The surface covered by this binder was made largely of loops and short helical stretches, with a patch of aromatic and aliphatic side chains, a run of acidic residues, and a loop bearing leucines and an arginine. It belonged to alpha N-terminal protein methyltransferase 1 from Aspergillus. Every structure here was a computed model, and every binding outcome a prediction drawn from such models.

The target sequence: MSTEPVNLTQSDSVPPNAPADAQIDQSIAVKYWSDKPATVNGMLGGYAQVSRTDLQGSKKFLSKARRLVPGCPATGRLKRGVDCGAGIGRVINDFLGQVCEVVDAVEPVEKFSRALSERQLTKNCVLGKVLTMGIEDWVPGVKEYDLIWAQWSVVYLTDAQLVEYLVRCRGALTDTGVMVIKENVSEEPEGDIYDDSESSVTRTDEKLRKLFKQAGMHLILSEEQTGFPKQLRLLPVWSYALRPKC

The starting design, a minibinder of 94 residues: SLGLFLSGPLKLKRGPQRVFRYYSKLVAPTFSPDRSKYSPEERALLAALEEAERKKDIPALFDVLDEALAILKKDPSDEFAHAIVGRIVEIMRR

Modelled complex:
């Protein structure tokens, strides 16, 4: 933390004692997002210009991860996927719908899940269940999904809730299924970052890997998203491919 | 407006984020409509801000921000620099 005399270096030392995730209040997060436009720009916090690069990185990452899963087809469509924290369906419309025959959605903000339900997907994909609920309350079926996609959504879970969610996802993966988490990663050497505006936590890579292990999930691939202009001053975004630990 | 939010799925690096959080809680000074009150350097920086806003040029907004923060590092009470930073935060919140 900076100790420079510049007044703008307001220290994060203003009460730093609580763990970052202990401050999470999902009702604040739902209210924050309920006030946002149901548009791609709204879903991306004003960064709609990075959507194409983000989706291309996700497609390449999933292709690599599929090659690492014994028995998983390296190409072609997966039978069933789910987008956890789907928003208005940005990831479904331009990525998962091209990779899966059926895609379910979990999204707590009713305005977004309604907009998603009313959308027509691209050819050759069926929009399946659209569940208006938080992923902390979502209980999937056993061996139901070939792909579980959670992008920018687990930040609203406490560490304990995230482990519990991962355990449920572990049971929901088919024998050749894969789960992907894609998230901003904290660069603070000593910790996770709490964002009181939306009540979220940005975790370090080390913390994420610890929680994956606690949930009995094996990390098979991780990769930093490239192609975001450095001038946007964004935290790094990482993708993590997970499978049940043998 | 650029439609950039203080918080969202993508997160700013820590330095800019701290600046935006600080200024979101303040009423920053506003610019004088009489631009003859500003030095040539101040007018150039304000013109750069206005062009970056018009073009929705986020990299240019960050370049202007860096210049304003450099001024504030030397003189934390500089009202013009505060107005520049405050305006950038408003632009990026919308």

The binder laid its N-terminal loop across the target, with helices 1 and 3 adding contacts alongside. Each variant was compared with the parent, meaning the best design up to that point.

The first variant combined F5M, S7R and I58E. In the binder's loop, F5 had rested against the target's K36, G42 and G45, and S7 had hydrogen-bonded to the target's Y32 and D195. I58, in helix 3, had touched the target's L232. The result was a large predicted loss of affinity, and the parent stayed. No reliable placement of the binder emerged, so the contacts could not assign blame.

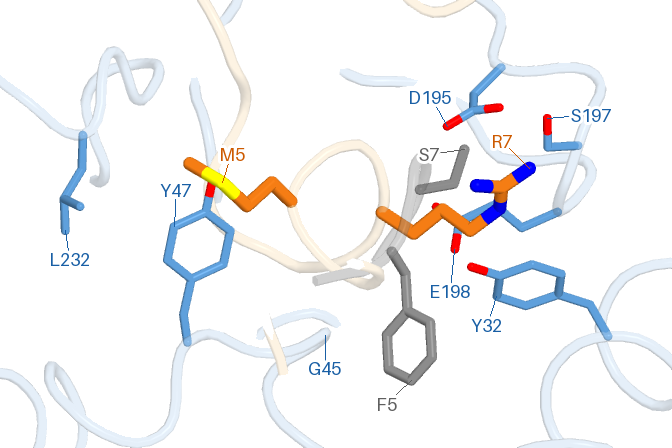
F5M and S7R, overlaid on the parent's pose near the target's Y32, G45 and D195, with old side chains gray, new ones orange and target residues blue. Only one of the repeated predictions is pictured each time, with dashes for its possible hydrogen bonds; a bond that most other predictions lack is treated as absent in the text.

Next came L6M and S7I, changing a loop leucine with no consistent target contact and the hydrogen-bonding serine beside it. All told, this variant was predicted to bind more strongly, and it became the parent. The binder settled differently, with M6 against the target's E198, I7 against its Y47 and L232, and new backbone hydrogen bonds to its D195 and D196. Added hydrophobic burial may have helped, but neither mutation was tested alone.

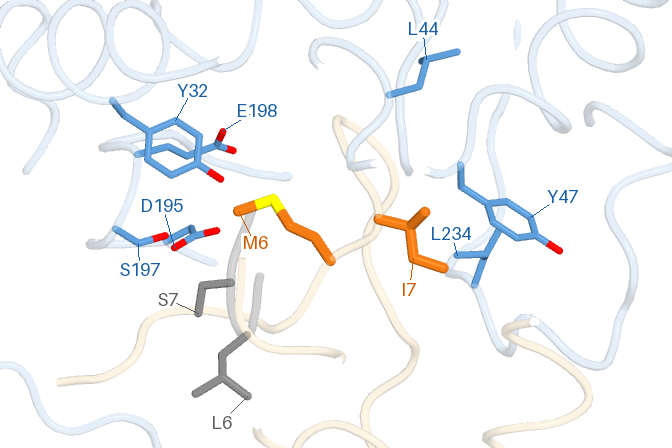
S7I and L6M, with the old binder overlaid on the new pose, near the target's Y32, Y47 and E198.

G8Y and Y22M followed. The loop's G8 had only grazed the target's W33, M43, L44 and G45, while Y22 in helix 1 had touched the target's M1. The short version: much worse predicted binding, and both were dropped. The model gave no dependable pose. A tyrosine may simply have been too large where glycine let the loop pass close to the surface.

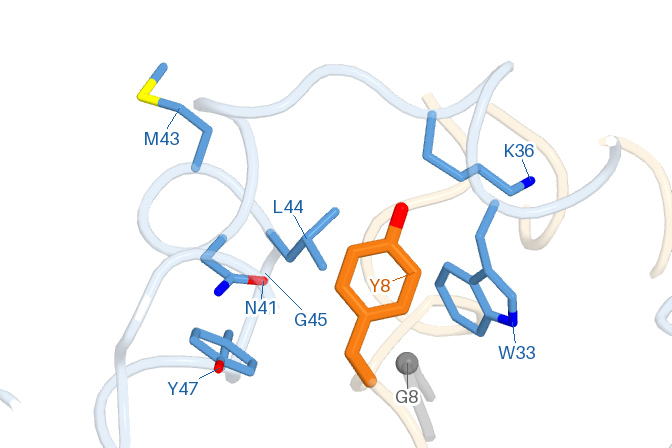
G8Y among the target's W33, M43, L44 and G45.

Another variant paired L10I with R21L. The loop's L10 had nestled among the target's V50, W152, F228 and L234, whereas R21 in helix 1 had no lasting partner. Predicted affinity fell sharply, and the parent remained. In a shifted pose, I10 kept W152 and L234 but exchanged V50 and F228 for L44, and L21 touched the target's D12. Isoleucine branches nearer the backbone than leucine and may have fitted this pocket less well.

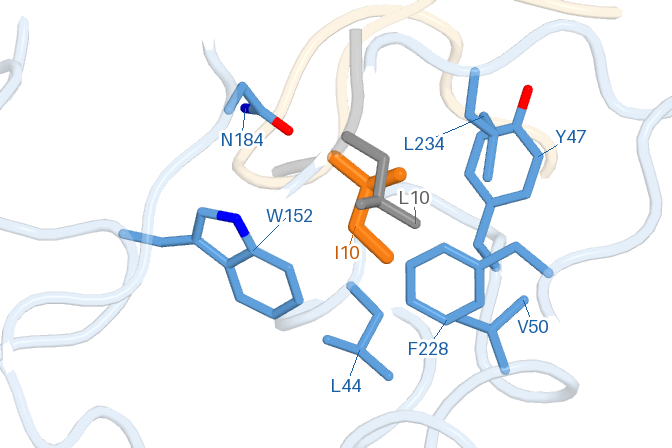
L10I beside the target's V50, W152, F228 and L234.

L4M, R21E and F62L were then tried together. The loop's L4 had lain against the target's I193 and D195, R21 had no steady contact, and F62 in helix 3 had covered the target's L232 and R233. Overall, the variant was expected to bind far more weakly and was set aside. M4 reproduced the leucine's contacts and E21 found no partner, but L62 no longer reached R233. Losing an aromatic face beside that arginine was a plausible cost, as was adding negative charge near an acidic surface.

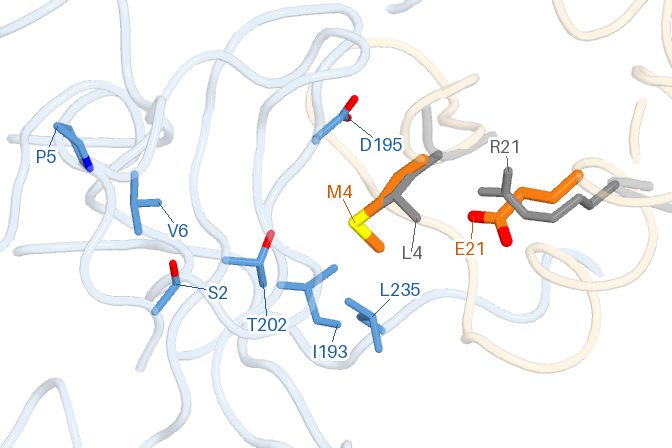
L4M and R21E, with the target's I193, D195 and L235 among the residues drawn.

The next set was S1E, P16Y and P59G. The binder's S1 had brushed the target's D196, P16 in helix 1 had touched its R233, and P59 in helix 3 had met its Q231 and L232. In brief, the prediction was better binding, and all three mutations were carried forward. As the binder repositioned, Y16 both leaned on R233 and hydrogen-bonded to it, while G59 made only glancing contact and E1 nothing consistent. Tyrosine suits arginine, offering both a ring and a hydroxyl, though its share of the gain was not isolated.

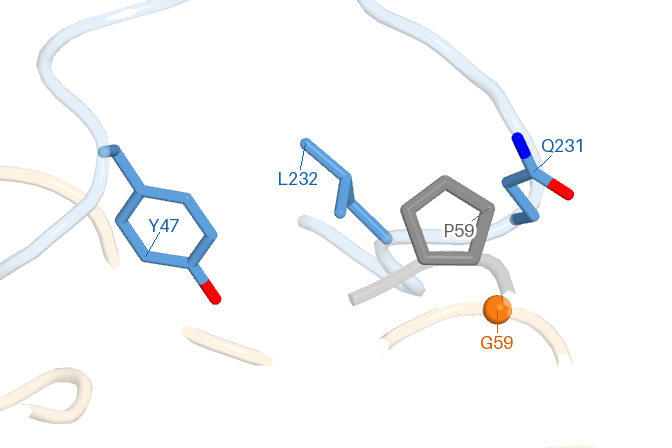
P59G near the target's Y47, Q231 and L232.

P9Y came with R18K. The loop's P9 had sat among the target's W33, M43, L44 and W152, with a backbone hydrogen bond to N184. R18 in helix 1 had engaged the target's L8 and E190. Predicted affinity was about level, so the parent was retained. In an altered pose, Y9 kept W33, W152 and the bond to N184, while K18 touched the target's S11. Contact between aromatic rings perhaps made up for what was lost.

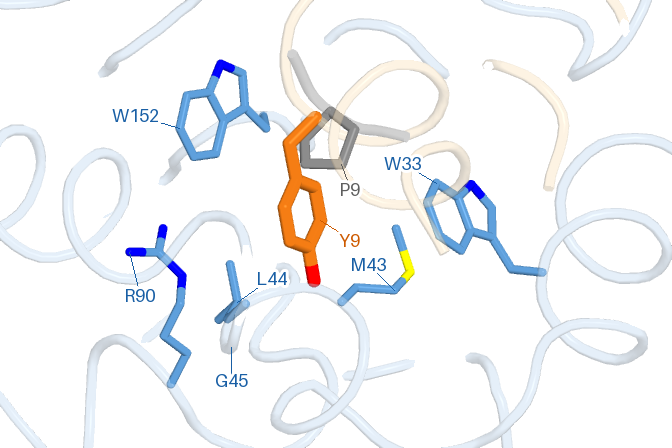
P9Y among the target's W33, M43, L44 and W152.

I7S, a return to serine, was combined with I58K. In this parent the binder's I7 had touched the target's Y32 and bonded to it through the backbone, and I58 had rested on the target's L232. Taken together, the mutations were predicted to strengthen binding, and both joined the parent. S7 kept Y32 and regained the target's D195 and E198. K58 kept L232 and added a hydrogen bond to the backbone of the target's G46, probably because lysine joins a greasy stem to a polar tip. Since leaving serine and returning to it had each accompanied a gain, the partner mutations or the pose presumably mattered.

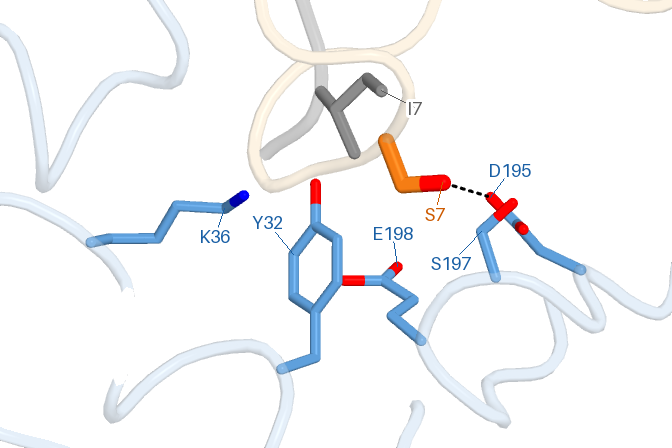
I7S near the target's Y32, D195 and E198.

S7Y and R14Q came next. The binder's S7 had engaged the target's Y32, D195 and E198, and R14 in helix 1 had lain along its E188 and I193. The upshot was worse predicted binding, and neither was kept. Q14 held the same neighbours, though without a positive charge, while Y7 gave up the serine's hydrogen bonds and touched only the target's G45. The ring was probably too bulky for the serine's niche.

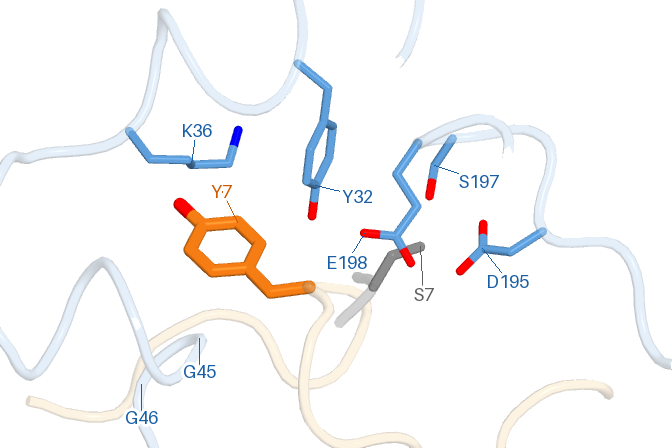
S7Y with the target's Y32, G45, D195 and E198.

Y16R was paired with H82S. The binder's Y16 had been hydrogen-bonded to the target's R233, and H82 in helix 4 had no regular contact. This variant showed a steep drop in predicted affinity and was discarded. S82 also stayed clear of the target, but R16 put its positive charge next to R233 and lost the hydrogen bond. Repulsion was the likeliest explanation.

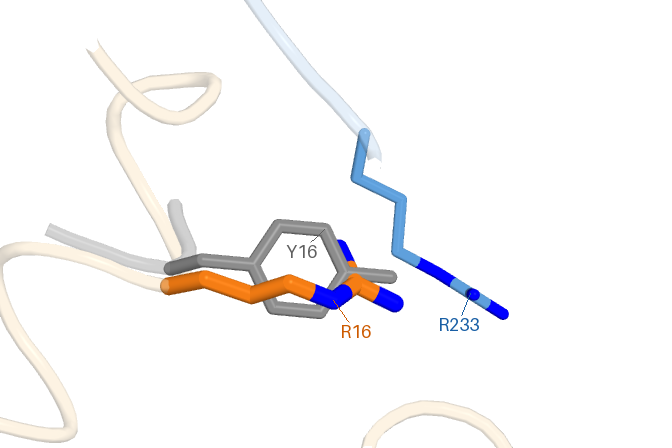
Y16R beside the target's R233.

F5D and K11L both changed the loop. F5 had touched the target's K36, G42 and G45. K11 had lain against the target's N184 and L235 and formed salt bridges with D195 and E198. On balance, the variant was predicted to bind more weakly, and the parent stood. D5 gained a salt bridge to K36 but left G42, and L11 kept the backbone bond to L235 while losing the acidic partners. The new ion pair apparently could not repay the loss of the ring and the lysine's charge.

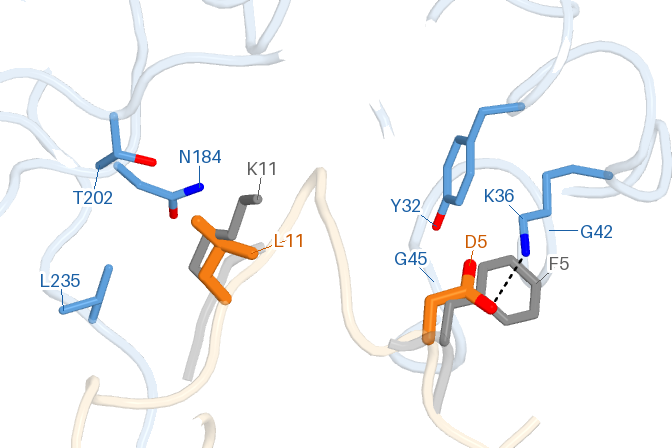
K11L and F5D with the target's K36, G45, N184 and L235.

G8P was tried with L10I. The binder's G8 had skimmed the target's W33, G45 and E198, and L10 had sat against its Y47, W152 and L234. In short, predicted binding was worse, and the pair was not adopted. P8 pressed against the target's Y32, W33 and E198, and I10 added L44, yet the binder's F5 lost contacts and S7 lost its bond to Y32. Local gains seemed to have come at the price of distorting the loop.

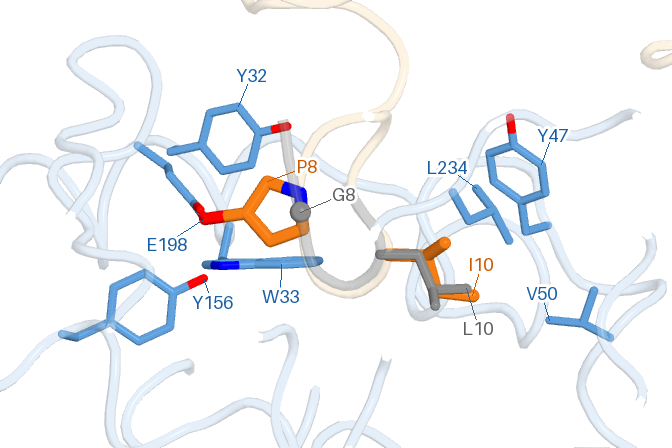
L10I and G8P near the target's Y32, W33, Y47 and L234.

K11Y, V27Y and F62Q formed another variant. The binder's K11 had paired with the target's D195 and E198, V27 lay in a loop with no stable contact, and F62 had covered the target's L232 and R233. A large loss of affinity was predicted, leaving the parent in place. No trustworthy pose was found, although removing both the lysine's charge and the phenyl ring offered a plausible cause.

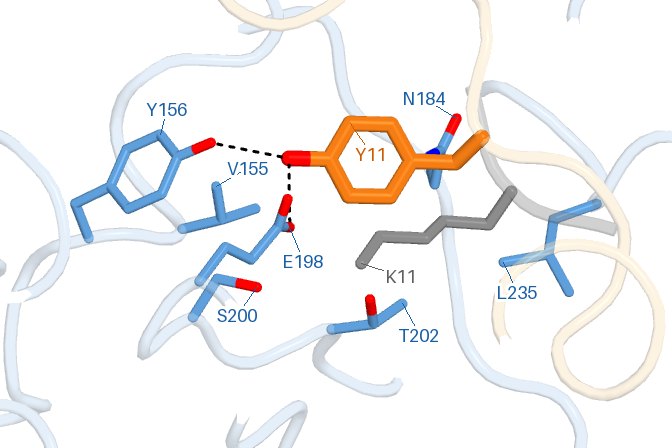
K11Y near the target's N184, E198, S200 and L235.

L12M, Y16R and R21L followed. The loop's L12 had lightly touched the target's Y47 and L232 through L235, Y16 had bonded to its R233, and R21 had grazed its D196. Altogether, the variant was expected to bind much more weakly, and it was dropped. The binder moved, with M12 still peripheral and L21 without a partner. R16 bonded to the backbone of the target's Q231 and L232 but again sat close to R233, which lost the binder's F62 and D63. Like charges were again a probable cause.

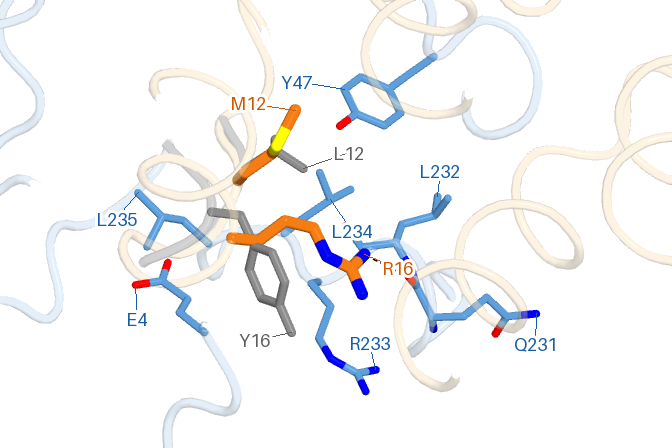
Y16R and L12M near the target's Q231, L232, R233 and L234.

L12I and F62E changed the same lightly engaged leucine and the phenylalanine over the target's L232 and R233. The summary here was far worse predicted binding, with no change of parent. I12 touched R233, and E62 kept both neighbours while adding a salt bridge to R233, although the binder's F5 lost K36 and G45. The local contacts did not explain so large a loss. Possibly it was costly to bury a carboxylate beside the target's L232.

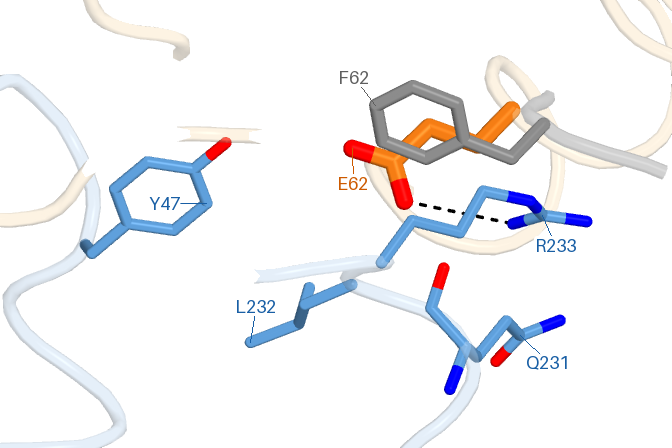
F62E beside the target's L232 and R233.

R18K was also tested with V27F. The binder's R18 had formed a salt bridge with the target's E188, and V27 had no steady contact. Predicted affinity came out roughly equal, and the parent was kept. K18 lost the bridge and merely brushed the target's L8, while F27 grazed its T3. Both positions appeared to lie at a tolerant edge of the interface.

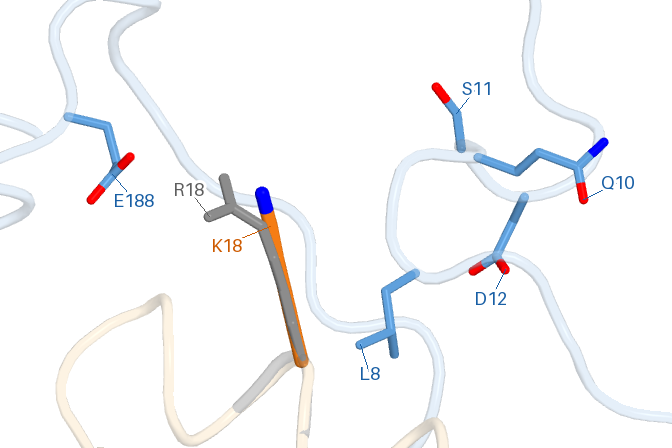
R18K near the target's L8, S11 and E188.

G15V was combined with F62Y. The binder's G15, in helix 1, had no consistent partner, and F62 had lain on the target's L232 and R233. All told, weaker binding was predicted, and the parent stayed. V15 touched the target's L8 and Y62 kept the phenylalanine's contacts, so the interface offered no clear reason for the loss.

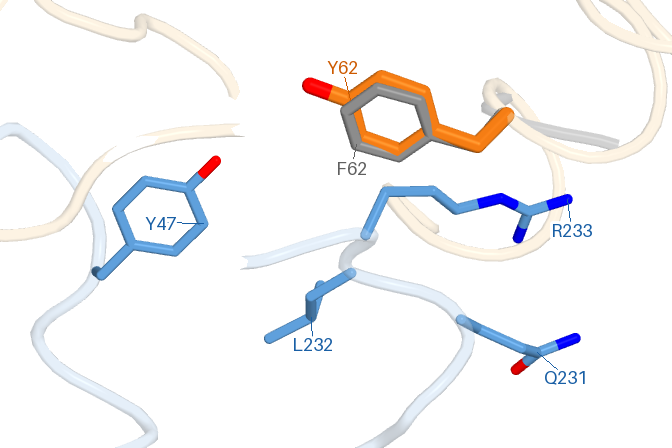
F62Y near the target's Y47, L232 and R233.

The best design overall was therefore the parent formed by I7S and I58K. It differed from the start by S1E, L6M, P16Y, I58K and P59G, had a confidently modelled interface, and was predicted to bind far better.

Its sequence: ELGLFMSGPLKLKRGYQRVFRYYSKLVAPTFSPDRSKYSPEERALLAALEEAERKKDKGALFDVLDEALAILKKDPSDEFAHAIVGRIVEIMRR

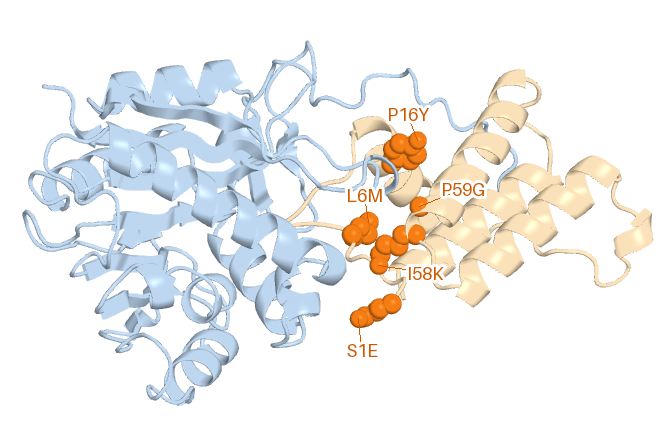
The whole final complex, with the target pale blue, the binder pale orange and the side chains that differ from the start as orange spheres.

For this target, the predictions favored an extended binder loop held by backbone hydrogen bonds to the target's G45, N184, R233 and L235. Along that loop, the favored design had phenylalanine at 5, serine at 7 (isoleucine was also accommodated), glycine at 8, proline or tyrosine at 9, and leucine at 10 against the target's W152 and L234. Lysines at 11 and 13 met the target's acidic D195, E198 and E187. Around the target's L232 and R233, the preferred binder residues were tyrosine at 16, lysine at 58 and phenylalanine at 62, with D63 and D66 supplying countercharge.

Because mutations always came in groups, the warnings were inferences too. The predictions argued against arginine or tyrosine at binder position 7, larger residues at 8, isoleucine at 10, loss of the charge at 11, and a positive charge at 16 facing the target's R233. Every variant that replaced the binder's F5, L12, R21 or F62 was also predicted to bind more weakly, even when it gained a salt bridge.